Mutating a minibinder against a glycosyl transferase family 3 N-terminal domain-containing protein

The target is a glycosyl transferase family 3 N-terminal domain-containing protein from Gammaproteobacteria.

Target sequence: MQDEDIMTGEMLVETVENQLADGNPIQVKETLMRLMMTGTPREEAIEMIACALSVEVFDVVKNGGSFDLKRYAENLSALPDMPWEFED

Starting binder: PSRARLRLRRRFAHYRPPLEEYVRRKRAEEGLPPATSPAEEEEQIRYYLSELLNEHFGLKPPAAQ

Predicted starting complex, target first:
């Protein structure tokens, strides 16, 4: 039996793959290419991008707002560093 | 699993209570009853999370004007 939290994490990974396929936002593709150029395997880079996406997802969940592309792009540019993790 | 995958798993566990509240709120807005079992709750969470992702994060085509 799969862990339910693994299943929802896979939904975010799939969303990142869809963002890459659509080319929107372009910052996702740019970040993936940068991470791979600096030695991160693609699968891990996608998972890192999904972590940044989760910030936006849970902000919508908690606050009812909408996608903040500026914040997403800023967090993407910080990868592989994840500064939002220090707010736990 | 990778370090990134473990971090993502941990985030979903941490945010599980707000996610449950979000689902309850969305269902109340639609006049629908809350989940009556853990299995039903998991199904509802996945459904509403999928809808949120489609609406907010590039999976949904732009609406016609």
């Amino acid at each position: 039996m799969q862990d339910e939290d693994i299943m929802t994490g896979e939904m975010l990974v799939e969303t990142v793959e869809n963002q890459l396929a659509d080319g929107n936002p372009i910052q996702v593709k740019e970040t993936l290419m940068r991470l791979m150029m600096t030695g991160t395997p693609r699968e891990e880079a996608i998972e890192m991008i999904a972590c940044a996406l989760s910030v936006e997802v849970f902000d919508v969940v908690k606050n009812g707002g909408s996608f903040d592309l500026k914040r997403y792009a800023e967090n993407l540019s910080a990868l592989p560093d994840m500064p939002w993790e220090f707010e736990d | 699993p990778s370090r990134a995958r473990l971090r993502l798993r941990r985030r979903f566990a941490h945010y599980r209570p707000p996610l449950e509240e979000y689902v309850r709120r969305k269902r109340a807005e639609e006049g629908l009853p809350p989940a009556t079992s853990p299995a039903e709750e998991e199904e509802q969470i996945r459904y509403y999370l999928s809808e949120l992702l489609n609406e907010h994060f590039g999976l949904k085509p732009p609406a016609a004007q």

Every structure and binding outcome here comes from computational prediction, not measurement.

The first mutant, R11Y, F12R and R46Y, is predicted to reduce affinity. In the binder's first helix, R11 gives up a hydrogen bond to target S54 and a salt bridge to E85, while the tyrosine lies against target C51 and S54 and hydrogen-bonds to W84. Binder F12 covers target T8, G9, L12 and F58, whereas arginine pairs with target D5. In the second helix, binder Y46 adds target M7 to its M11 contact. Lost nonpolar packing is a plausible cost, though the edits can't be separated.

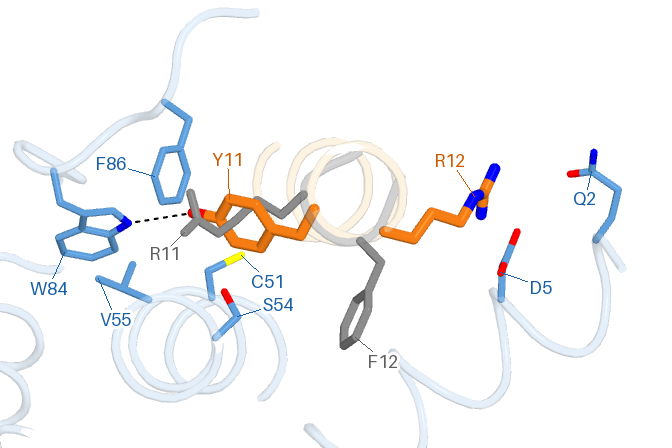
R11Y and F12R, with old side chains in gray, new ones in orange and target residues, including D5, C51, S54 and W84, in blue. Here and below, any dashes link polar atoms that lie close in one sampled model; the description keeps to bonds found in a majority of the models.

With A28R in place, the target is predicted to be engaged about as well as by the starting binder, which is retained. Neither side chain at this first-helix position makes lasting contact with the target.

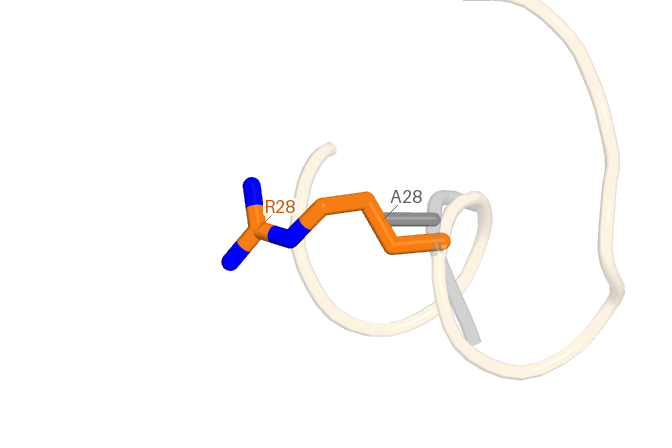
A28R, with no target residue near enough to draw.

The binder with R7M, H56Q and F57N roughly matches the start in predicted binding, so it isn't adopted. Binder F57 sits against target L53, E56, V57 and F67, while asparagine hydrogen-bonds to target Q19 instead. Binder Q56 leaves target V60 and bonds to the F67 backbone, and binder M7 touches target E85 as well as M82. The new contacts may offset the lost ones.

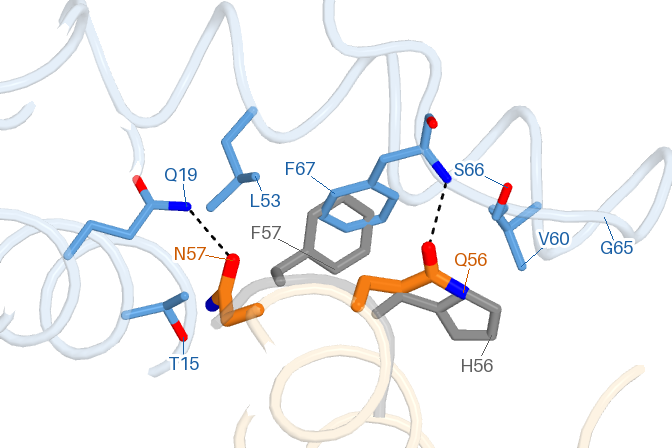
F57N and H56Q near target Q19, V60, S66 and F67.

In the model, the Y15I, L19Y and F57H mutant seems to bind less strongly than the start. Binder I15 keeps target F58 but loses K62, and binder Y19 stays on target V61. Histidine 57 abandons the phenylalanine's largely nonpolar site and only grazes target D22. The binder also shifts position, which makes blame hard to assign.

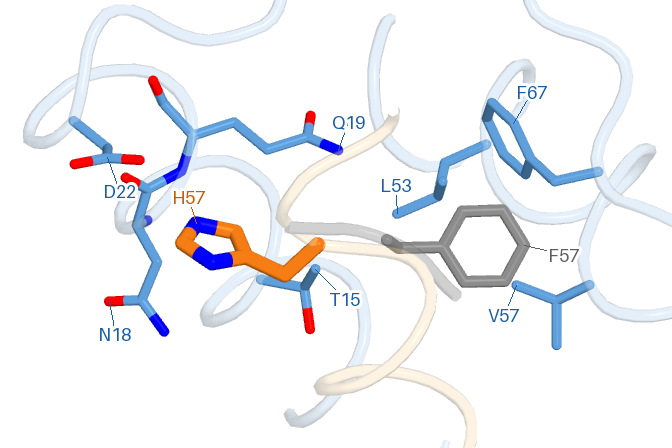
F57H near target D22, L53, V57 and F67.

F12Y is expected to weaken binding. The tyrosine touches target D5 and T8 but no longer G9, L12 or F58. The only chemical difference is a hydroxyl, so this greasy patch probably accommodates a polar tip poorly.

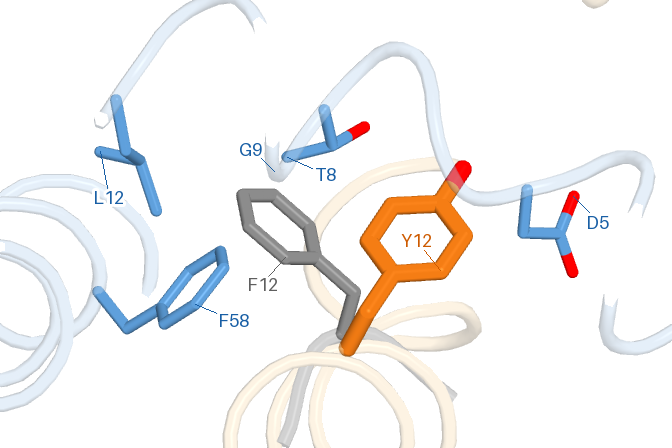
F12Y among target D5, T8, G9, L12 and F58.

For R7K, F12D and L49Q, the prediction is lower affinity. Of the phenylalanine's partners, aspartate keeps only target T8, as might be expected of a short, charged group. Binder Q49 holds target M11 but loses T8, while binder K7 keeps target M82 and adds E85.

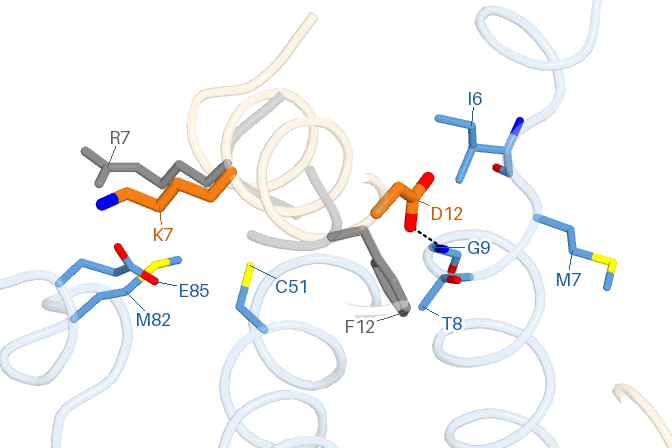
F12D and R7K near target T8, G9, M82 and E85.

With F12M in place, the target is predicted to be engaged better than by the start, making this the best design so far. Methionine keeps target T8, L12 and F58, suggesting that a flexible nonpolar chain can replace the ring. Elsewhere, binder R5 gains a salt bridge to target E43, and binder E42 no longer sits close to the like-charged target E4.

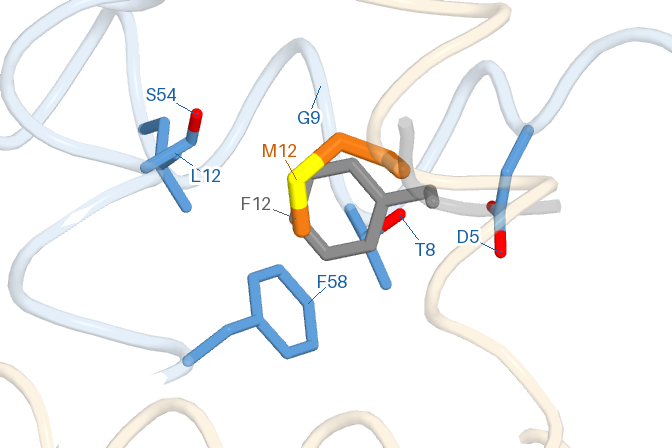
F12M beside target T8, L12 and F58.

Adding Y15H, E42Q and R46I gives a binder computed to roughly match the best design so far, and the edits are dropped. Binder H15 stays on target F58 and hydrogen-bonds to K62. Binder Q42 rests on target E4, where the glutamate only brushed M7, and isoleucine 46 covers target M7 and M11 as arginine did. The main packing is largely preserved.

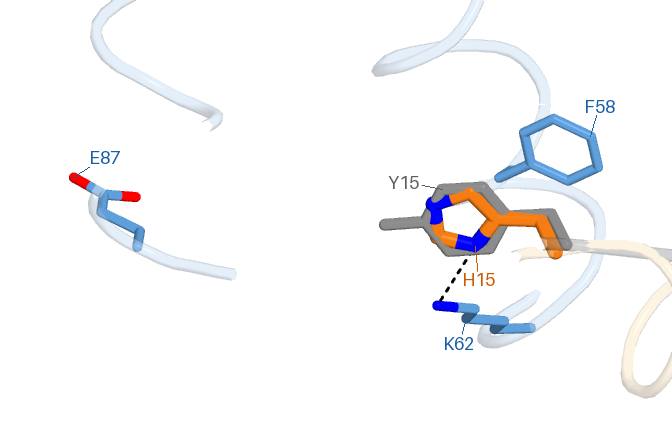
Y15H near target F58, K62 and E87.

The R7A, L8F and E20P mutant appears, by prediction, to bind much less strongly than the best design so far. Alanine 7 loses the arginine's contacts with target C51 and M82 and its salt bridge to E85. Binder F8 meets the same target G9, A50 and C51 as leucine, but may be too bulky there. Proline 20 loses a faint contact with target M1 and could distort the binder's first helix.

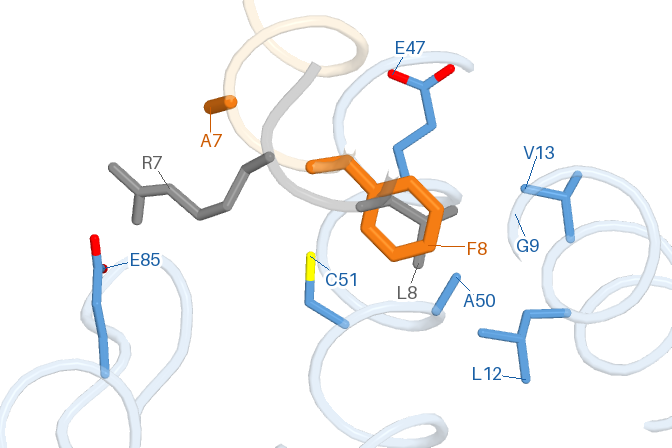
L8F and R7A near target G9, A50, C51 and E85.

L8M, A13I and E42D are expected to weaken binding greatly. Methionine 8 keeps the leucine's partners, so contacts alone show no fault there. Binder A13 fits against target D3, E4 and D5, but the larger isoleucine merely skims D5, and binder R9 loses its backbone hydrogen bond to that residue. Binder D42 also puts negative charge beside target E4. Crowding and repulsion may both contribute.

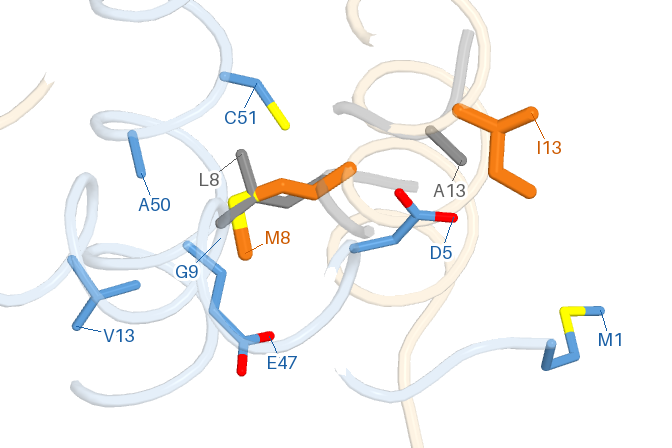
L8M and A13I near target D5, G9, A50 and C51.

P17G is predicted to be affinity-reducing. Neither residue steadily touches the target, so the effect is probably indirect, perhaps through a looser first helix. Binder R9 loses target E4 and D5, and binder E42 again approaches the negative target E4.

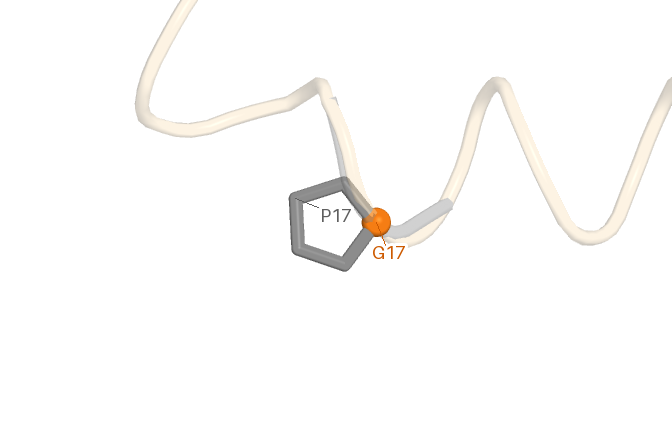
P17G, with no target residue within drawing range.

With R5M, Y15H and E42Q in place, modelled binding is stronger than for the best design so far, and all three edits carry forward with F12M. Binder M5 still leans on target E47 but loses the salt bridges to E43 and E47. Binder H15 keeps target F58 without K62, and the neutral Q42 settles on target M7. The earlier mutant containing Y15H and E42Q only tied, so the difference could reflect gaining M5, keeping R46, or both.

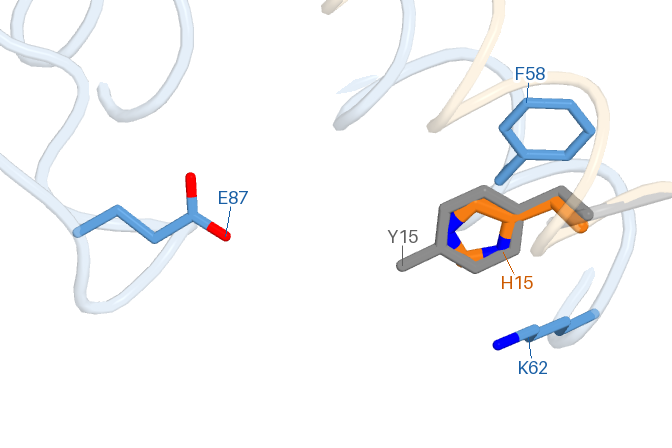
Y15H with target F58, K62 and E87 alongside.

The binder with R16K, Y22W and R46K is predicted to fall far short of the best design so far. Binder R16 touches target E4 and forms a salt bridge with D5, whereas lysine pairs with E4 alone. Binder W22 keeps target V61, and binder K46 keeps target M7 and M11. These modest changes don't readily explain so large a drop.

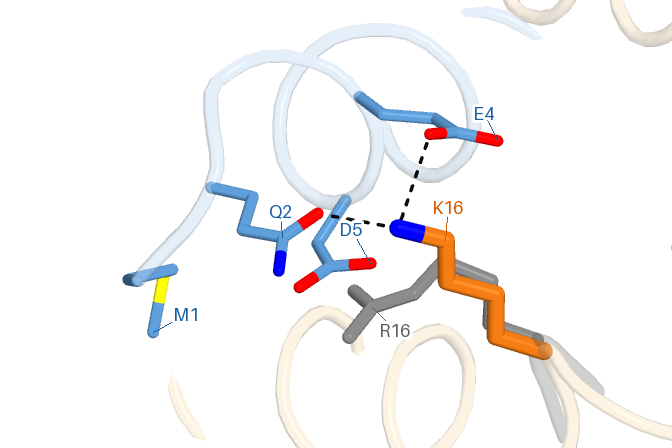
R16K near target M1, Q2, E4 and D5.

The modelled L8K, E41R and H56R mutant seems to bind far more weakly than the best design so far. Lysine 8 loses target G9, A50 and C51 altogether, probably because burying a charge there is costly, and nearby binder S2 and A4 let go of target E47. Binder R56 loosens the contact with target V60, while position 41, previously out of contact, scarcely reaches target E4.

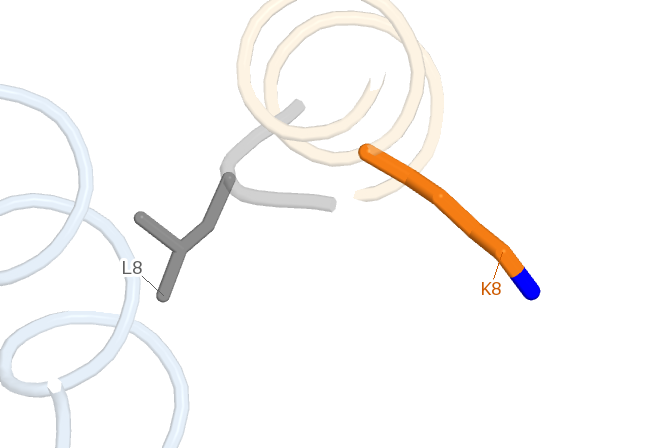
L8K, with the old binder overlaid on the new pose and no target residue close enough to draw.

M5R, R10K and H15E are expected to weaken binding sharply. Binder R5 regains salt bridges to target E43 and E47, binder E15 adds one to target K62 while staying on F58, and position 10 remains out of contact. However, binder M12, A13 and L53 lose target G9, D5 and L12, respectively. The charge pairs may not repay that lost packing.

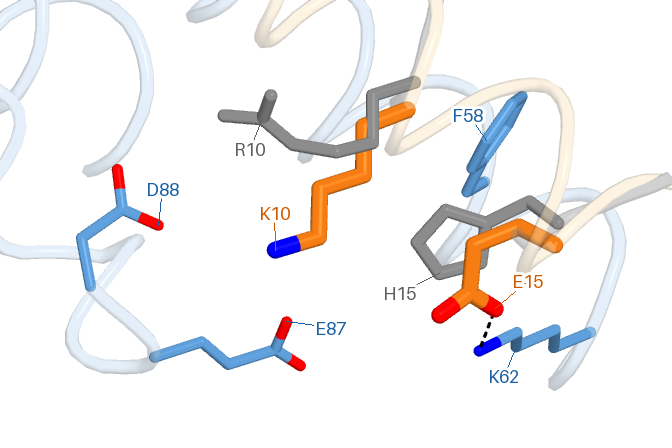
H15E and R10K near target F58, K62, E87 and D88.

For H14R, P18D and H56L, the prediction is enhanced affinity, and this mutant becomes the best design so far. Binder H14 had no stable partner, but arginine forms a salt bridge with target E85. Binder D18 stays against target K62, a complementary charge, and leucine 56 offers target V60 a nonpolar partner in place of histidine. Any of these could help.

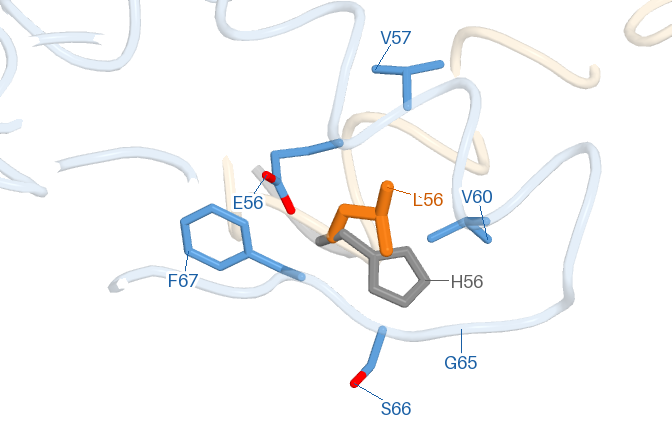
H56L near target V57, V60, S66 and F67.

With R11N, M12T and A13K in place, the target is predicted to be engaged far worse than by the best design so far. Binder N11 keeps the hydrogen bond to target S54 but loses the E85 salt bridge. Binder T12 bonds to the target D5 backbone but no longer reaches L12, and binder K13 stays on target D5. Binder L53 also loses target M11 and L12, suggesting a looser nonpolar core.

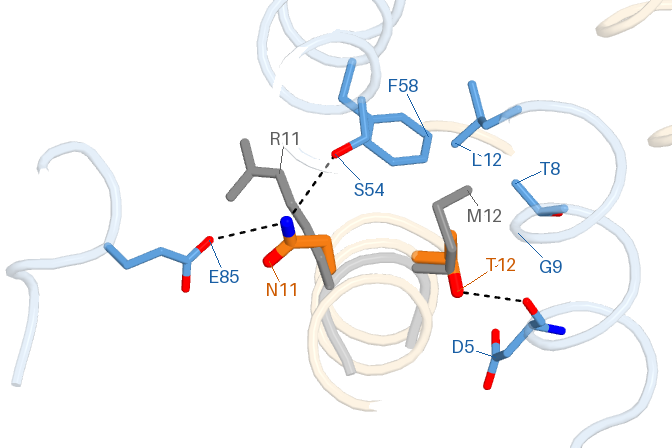
M12T and R11N near target D5, L12, S54, F58 and E85.

The best design overall carries R5M, F12M, H14R, Y15H, P18D, E42Q and H56L. It is predicted to bind far better than the start, with a confidently modelled interface.

Final binder: PSRAMLRLRRRMARHRPDLEEYVRRKRAEEGLPPATSPAEEQEQIRYYLSELLNELFGLKPPAAQ

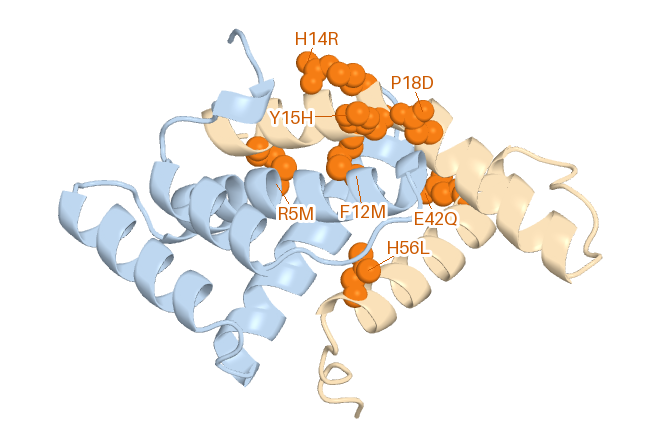
The final complex, with the target pale blue, the binder pale orange and side chains changed from the start as orange spheres.

The predictions favor a nonpolar center on the binder's first helix: leucine at 8 against target G9, A50 and C51, and methionine at 12 against target T8, L12 and F58. F12M is the only gain traced to a single edit. On the second helix, binder L49 and L53 cover target M11, binder L56 meets target V60, and binder F57 lies by target V57 and F67, although one polar combination at 56 and 57 is tolerated.

Around that center, the favored binder has arginines at 7, 11, 14 and 16 facing the acidic target D88, E85 and D5. It also has a small residue at 13, histidine at 15 on target F58, proline at 17 and a neutral side chain at 42. Most of these preferences come from combined edits and remain tentative. The predictions argue against polar or charged groups at binder 12, replacing binder L8, placing an acid at binder 42 near target E4, and trading close packing for extra salt bridges.